# Fitting an antibody Fv to a DUF222 domain-containing protein

A protein surface that mixes charged and hydrophobic side chains poses a chemical dilemma. Covering the hydrophobic groups is favorable, but it can also strip water from neighboring charges, which then need new partners. An antibody Fv faced this problem on a DUF222 domain-containing protein from Chloroflexota, at an aspartate- and glutamate-rich site spread over helices and loops. All structures and binding changes described here were computed rather than measured.

Target sequence: MTVKERSQDLNMVVEIVREHLFAHLDDSDLCKDMCAVIAINLRRIHEDTEKSANAWDKRAYHSKADALRREMSWALPMAQLAESLAYNARRFTAEDLDRLMDMLPDAYEMPKRPRFRNVEVMRGAAAAARQTLLRKR

Starting Fv: VH: EVKLVESGGGLGQPGGSLRLSCATSGFKVSKYQMNWARQPPGKALEWLGFIRDKEGGGTTEYSASVKGRFTISRDNSQGILYLQMNTLRAEDSATYYCARVGFSGTDYWGQGTSVTVSS VL: DVLMTQTPLSLPVSLGDQASISCRFSQSDLDSDGKNRFEWYLQKSGQSPKLLIYKVSYKYSGVPDRFSGSGSGTDFTLKISRVEAEDLGVYYCFQAMRTPYTFGGGTKLEIK

Here is the predicted structure of the unmutated complex.
Amino acid sequence: MTVKERSQDLNMVVEIVREHLFAHLDDSDLCKDMCAVIAINLRRIHEDTEKSANAWDKRAYHSKADALRREMSWALPMAQLAESLAYNARRFTAEDLDRLMDMLPDAYEMPKRPRFRNVEVMRGAAAAARQTLLRKR
Amino acid sequence: EVKLVESGGGLGQPGGSLRLSCATSGFKVSKYQMNWARQPPGKALEWLGFIRDKEGGGTTEYSASVKGRFTISRDNSQGILYLQMNTLRAEDSATYYCARVGFSGTDYWGQGTSVTVSS
Amino acid sequence: DVLMTQTPLSLPVSLGDQASISCRFSQSDLDSDGKNRFEWYLQKSGQSPKLLIYKVSYKYSGVPDRFSGSGSGTDFTLKISRVEAEDLGVYYCFQAMRTPYTFGGGTKLEIK
């Protein structure tokens, strides 16, 4: 995963959390689908972070590896919360959104260019991702 | 556990100043818009102003009743919200509340601190 | 500034009654971003306000199903289908759609 691809995945997560979940609270199924999109992107970012940090360790750049792991240590826990909201929550709530926002680092501001012109493109993502997420158990 | 505790209330003189503090715990104060509100004895709640979260630039807005006299600020590292009250008037006598604004609205309130401005 | 009128000021009830509380704005088009930041709060004597309803109609966590919110444009309503003793206190509507934000004048729900 390139730096650009990681940045694009992060921008998608930030946009969903800061803008789209609150706007669509009346559609709990769509909100759960959005949470699945968050979870997939953050797991990808976590896996990429581990690969990059391990590569730094192999080159004896242990300070850089440790710094990257610390910087990105929030991604897996937030992905796990988003997975729980997508598959285990009875209904998505504004309190759930507050919990997601609380895990997002302050440094990640709303992207200047929106990635989603129509949030319906995310509909069905929870069902589509379920087998992938179960296999990673 | 989210918790807010106001302090610094008490007796003030007309034309004088008081500074209220709101100690927060269980959340990062920089991530939330924070409101100040007040309630004179036996009267309705009154919104006084807010400070935006850090991503929103930490800017402030005020009601007309306090604009120019009161200032909201926060210390993100200590988790403390402040209300600087200048040019006090008798009508500023009230219980003052700090409150956190989440996506569900103002979901956590402090217990309040009483301010009395002598006549 | 937006004028918001909350009615009634006092609402005497018997336990088990339905109760209805209304807030009306003097202006339309306040909600420029479509986020519907309109809320209801209950304040019991000697306590801080507690959030009941947000985004017009969504119940905050732990709020009983007998509470419901509705409305659009300039007119908003809180209903309690069967009043219980724990529901007594002062209710406030609140708009966070246009600064300066405003509370309604309050409705005291009390036993007649």

Binder residues are marked HC (heavy chain) or LC (light chain), and unmarked residues belong to the target. Numbering runs sequentially along each chain shown and follows no antibody scheme. Each trial was built on, and compared with, the best design so far, called the baseline.

## Trial 1: HC F103L + LC Y58V

With HC F103L + LC Y58V, the modelled interface deteriorated sharply. In the starting design, HC F103 in CDR-H3 lay against F22, L97, D98 and M101, and its backbone hydrogen-bonded to D98. LC Y58 in CDR-L2 rested on L25 and D26 and hydrogen-bonded to the D26 backbone.

Both mutations exchanged an aromatic ring for a smaller aliphatic group, which probably covered less of the target. The variant could not be placed reliably, and the loss could not be divided between the mutations.

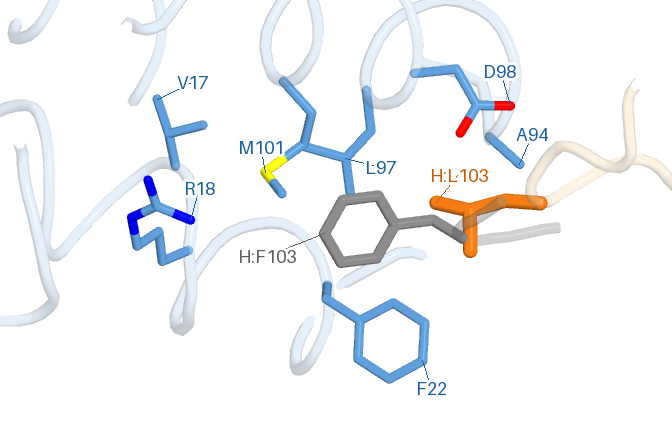
HC F103L is shown near F22, L97, D98 and M101, with the old side chain gray, the new one orange and target residues blue. Dashes in these pictures mark polar contacts in a single prediction; some don't hold up in repeat predictions, and the text doesn't count them.

## Trial 2: HC R100L + LC Y54S

The pair HC R100L + LC Y54S ranked far lower than the baseline. HC R100 in CDR-H3 had only grazed D98, while the framework residue LC Y54 had packed against A94 and hydrogen-bonded to its backbone.

Leucine removed a positive charge near an acidic surface, and serine was presumably too short to reach where tyrosine had. Either could have mattered, but no dependable model of the complex emerged.

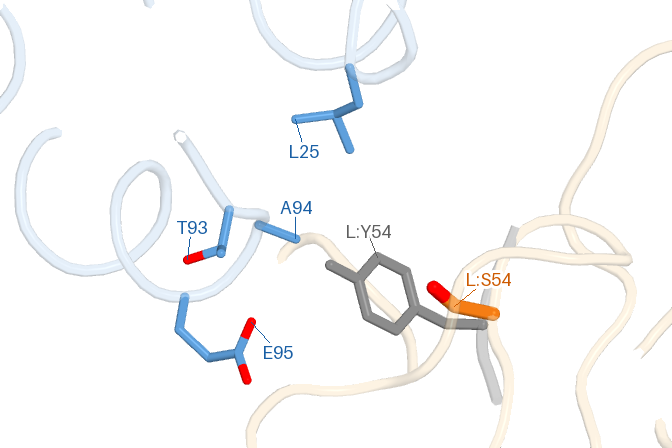
LC Y54S, overlaid on the earlier design's pose, is shown with L25, T93, A94 and E95.

## Trial 3: HC F103L + HC D107N

Predicted affinity decreased with HC F103L + HC D107N, though less steeply than in the preceding trials. HC D107 in CDR-H3 had sat close to D98, placing two negative charges together. Asparagine should have relieved that repulsion, but any benefit was apparently outweighed by the loss of the HC F103 ring from its hydrophobic patch. The binding geometry was too uncertain to check this, and the starting design remained the baseline.

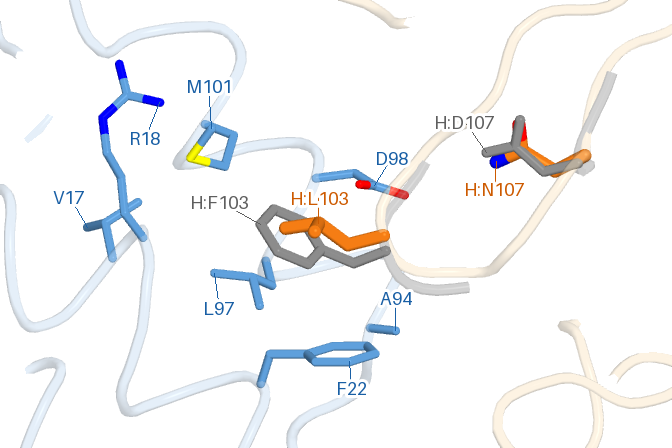
HC F103L + HC D107N is shown with target residues including F22, L97, D98 and M101.

## Trial 4: HC S30I + LC K59R

The modelled interface improved with HC S30I + LC K59R. In CDR-H1, HC S30 had hydrogen-bonded to D106, whereas isoleucine packed against that residue. LC position 59 in CDR-L2 made no lasting contact as either lysine or arginine.

Elsewhere, HC K54 gained packing and a hydrogen bond to the backbone at D106, HC S104 settled against A94, and LC Y58 stopped packing on D26. Isoleucine is no obvious partner for aspartate, so the gain may have come from these wider adjustments. Neither mutation was tested alone, and both entered the baseline.

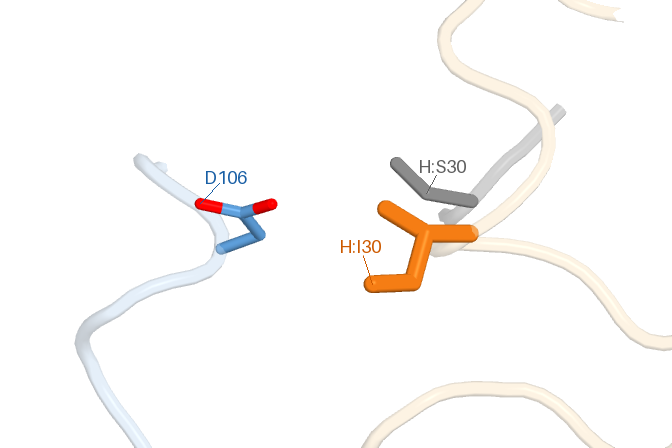
HC S30I is shown beside D106.

## Trial 5: HC F103W + LC Y60F

Introducing HC F103W + LC Y60F caused a large decrease in predicted affinity. Tryptophan kept the contacts with F22, L97 and D98, including the backbone hydrogen bond, but touched R18 and no longer M101. In CDR-L2, LC F60 packed on E95 as the tyrosine had. HC K54 lost its hydrogen bond to the D106 backbone.

The bulkier ring may have fitted the patch less well, although removal of the tyrosine hydroxyl could also have contributed.

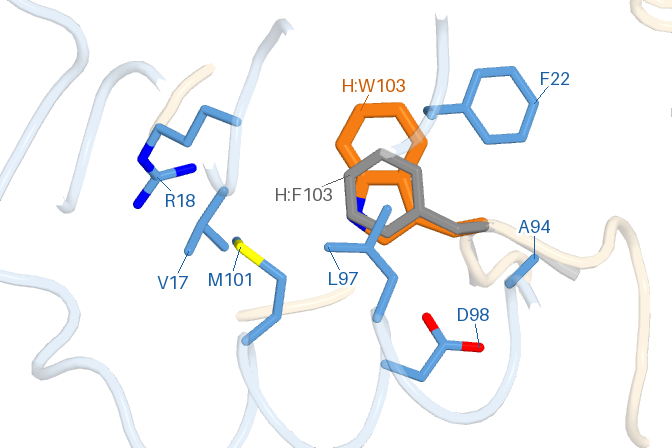
HC F103W is shown among R18, F22, L97, D98 and M101.

## Trial 6: LC Y58V

On its own, LC Y58V ranked far lower. Tyrosine had packed on L25 and hydrogen-bonded to the D26 backbone, whereas valine made no sustained contact with the target. Short and nonpolar, it seemingly could neither span the gap nor supply a polar interaction. This mutation may therefore have accounted for part of the loss in trial 1.

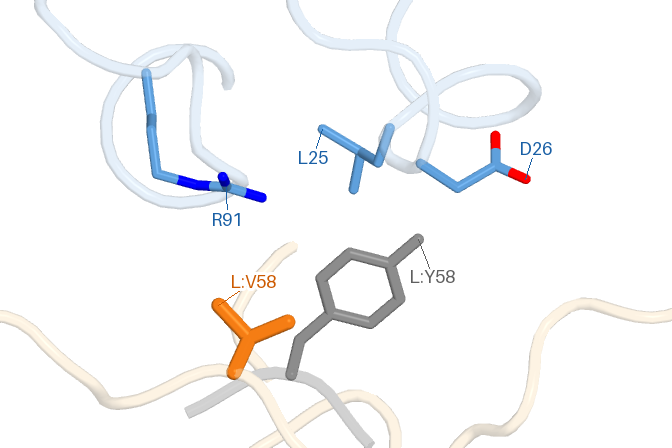
LC Y58V is shown near L25, D26 and R91.

## Trial 7: HC F103W + LC Y60N

The modelled interface deteriorated greatly with HC F103W + LC Y60N. Asparagine removed the ring that had lain against E95, while tryptophan again enlarged the side chain facing F22, L97 and M101. This time the complex had no well-defined arrangement. Tryptophan was common to this trial and trial 5, which cast suspicion on it, but both also removed LC Y60.

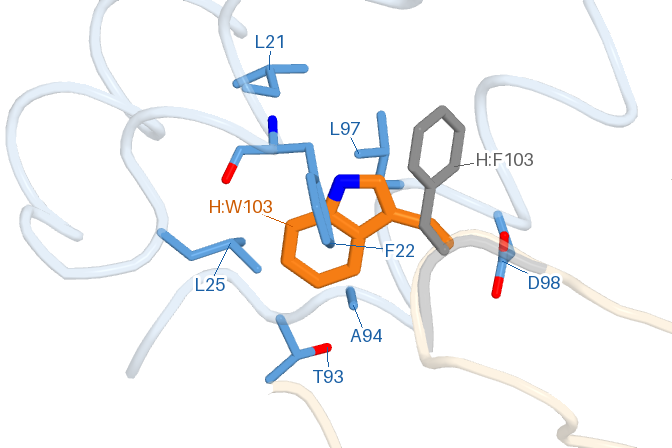
HC F103W, overlaid on the earlier design's pose, is shown with F22, L25, A94, L97 and D98.

## Trial 8: HC D107Q

Predicted affinity increased with the single mutation HC D107Q. Where aspartate had confronted D98 with a like charge, glutamine hydrogen-bonded to it. HC R100 also gained a salt bridge with D102 and HC K31 packed on M101, while HC K54 stopped packing on D106.

An amide is neutral and can donate a hydrogen bond to a carboxylate, so the mutation plausibly turned a repulsion into an attraction. The related asparagine in trial 3 may have been masked by HC F103L. HC Q107 was carried forward.

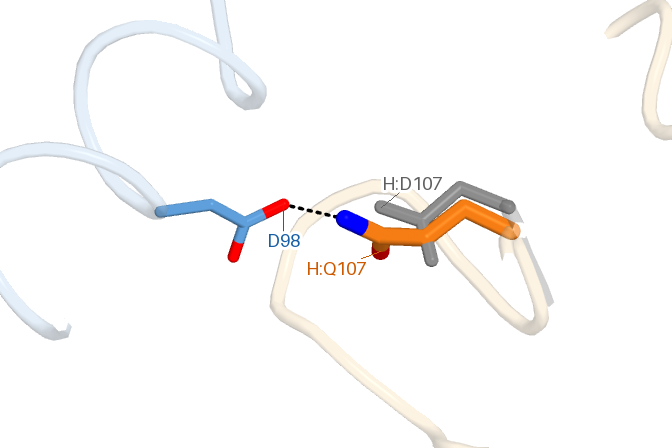
HC D107Q is shown beside D98.

## Trial 9: HC I30R + HC G102Y

The variant HC I30R + HC G102Y ranked far lower and yielded no trustworthy pose. HC I30 had packed on D106, and HC G102, next to HC F103 in CDR-H3, had just brushed D98. Arginine was a reasonable chemical match for an aspartate, while tyrosine added a large ring where there had been no side chain. This trial alone could not separate their effects.

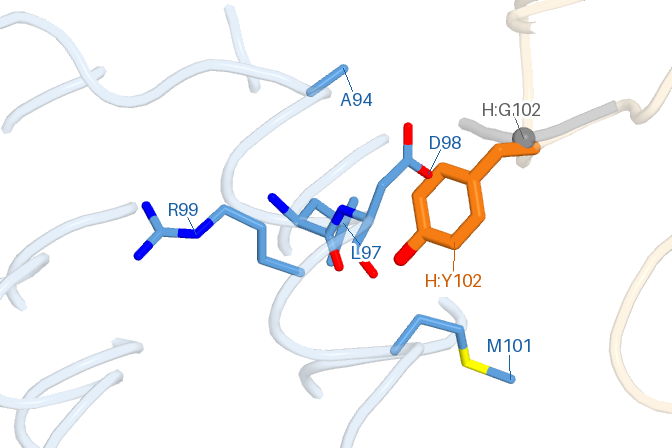
HC G102Y, overlaid on the earlier design's pose, is shown with A94, L97, D98, R99 and M101.

## Trial 10: HC I30R + LC Y58E

With HC I30R + LC Y58E, the design ranked higher. HC R30 replaced packing on D106 with a salt bridge. LC E58 gave up the tyrosine's contacts with L25 and D26 and formed a salt bridge with R91. Meanwhile HC K28 came to rest on D106, and HC K54 traded its hydrogen bond to the D106 backbone for a salt bridge with E109. HC K31 lost a hydrogen bond to the D102 backbone, and HC F103 a contact with R18.

Each new side chain met an opposite charge, a likely source of the gain, although their shares were unknown. Unlike valine, glutamate had found a polar partner of its own. Both mutations joined the baseline.

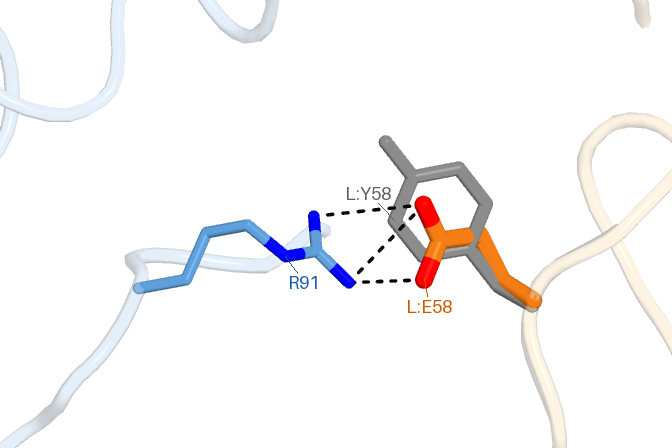
LC Y58E is shown with R91, with the previous binder overlaid on the new pose.

## Trial 11: HC G102Y + HC G105V

Predicted affinity decreased steeply with HC G102Y + HC G105V, and the Fv could not be positioned with confidence. HC G102 had scarcely met D98, and HC G105 had made no persistent contact. Glycine permits tight turns and close approach, so larger residues may have distorted CDR-H3 or crowded the target.

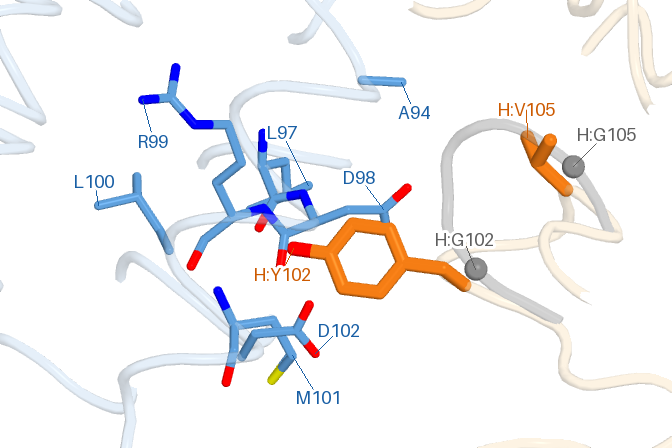
HC G102Y + HC G105V, overlaid on the earlier design's pose, is shown with L97, D98, M101 and D102.

## Trial 12: HC K28T + HC F103L

The combination HC K28T + HC F103L made the modelled interface deteriorate severely. In CDR-H1, threonine packed on D106 as lysine had. HC L103 retained F22, L97 and D98 and added A94, but lost M101. HC K31 also left M101 and came near the like charge of R18, while HC K54 stopped packing on E109.

As with tryptophan in trial 5, replacing phenylalanine coincided with losing M101, suggesting that shape mattered as well as hydrophobicity.

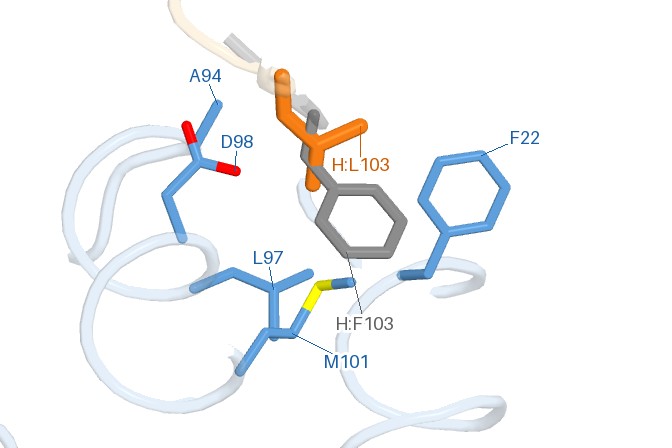
HC F103L is shown among F22, A94, L97, D98 and M101.

## Trial 13: HC G102Y

By itself, HC G102Y ranked far lower. The glycine's faint contact with D98 gave way to a complex with no reliable geometry. Tyrosine here was thus enough to cause a loss like those of trials 9 and 11, probably through crowding or a changed loop conformation.

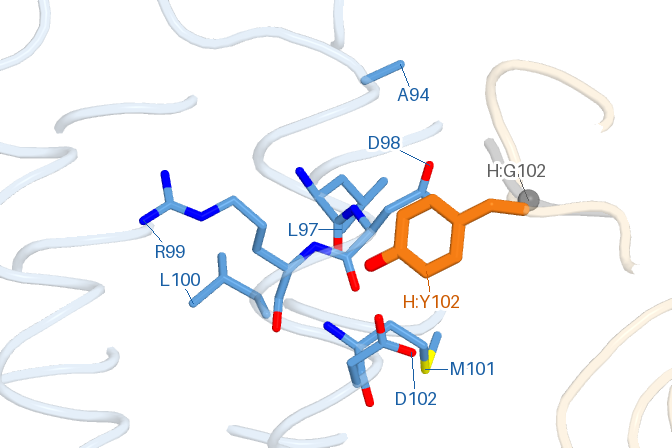
HC G102Y, overlaid on the earlier design's pose, is shown with A94, L97, D98, M101 and D102.

## Trial 14: HC K28T

Predicted affinity was essentially unchanged by HC K28T alone. Threonine preserved the packing on D106, so the lysine's charge appeared dispensable. HC E55 gained a salt bridge with R18 and moved away from E109, while HC K54 lost packing on E109 and LC K35 lost a hydrogen bond to the A23 backbone. The mutation was not kept, but its neutrality pointed to HC F103L as the main cause of the loss in trial 12.

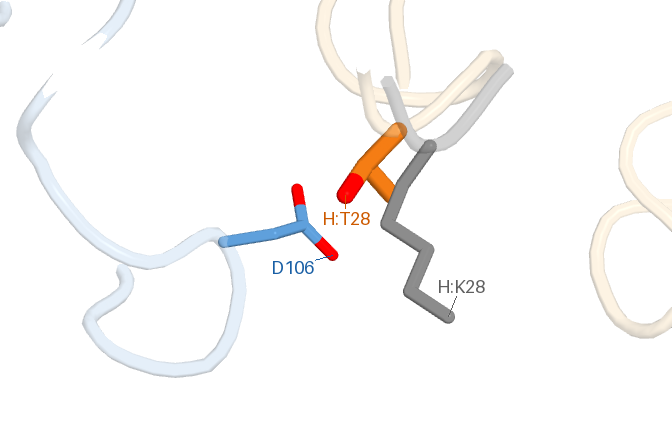
HC K28T is shown beside D106.

## The resulting design

The best design came from trial 10 and carried HC S30R + HC D107Q + LC Y58E + LC K59R. It ranked far higher than the starting Fv, and its interface was predicted with confidence.

Final Fv: VH: EVKLVESGGGLGQPGGSLRLSCATSGFKVRKYQMNWARQPPGKALEWLGFIRDKEGGGTTEYSASVKGRFTISRDNSQGILYLQMNTLRAEDSATYYCARVGFSGTQYWGQGTSVTVSS VL: DVLMTQTPLSLPVSLGDQASISCRFSQSDLDSDGKNRFEWYLQKSGQSPKLLIYKVSERYSGVPDRFSGSGSGTDFTLKISRVEAEDLGVYYCFQAMRTPYTFGGGTKLEIK

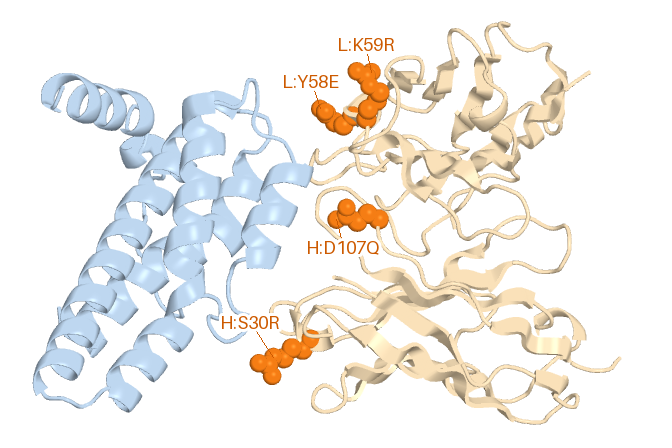
The whole final complex is shown with the target pale blue, the binder pale orange and side chains that differ from the start as orange spheres.

## What the predictions favor at this site

The predictions favor a close-fitting hydrophobic anchor surrounded by complementary charges. The anchor was HC F103, against F22, L97, D98 and M101, with glycine beside it at HC 102. Around it, positive side chains suited the target's acids: HC R30 paired with D106, HC K54 with E109, HC R100 with D102 and LC K55 with D26. LC E58 supplied the negative partner for R91.

Near D98, neutral glutamine was preferred to aspartate at HC 107, although its hydrogen bond was not among the final model's contacts. HC S104 hydrogen-bonded to D98 there. LC Y54, LC Y60 and LC S61 engaged A94 and E95, but were never tested individually.

The predictions argue most clearly against tyrosine at HC 102, valine at LC 58 and an acid facing D98. Leucine at HC 103 was also disfavored, as was tryptophan on less direct evidence.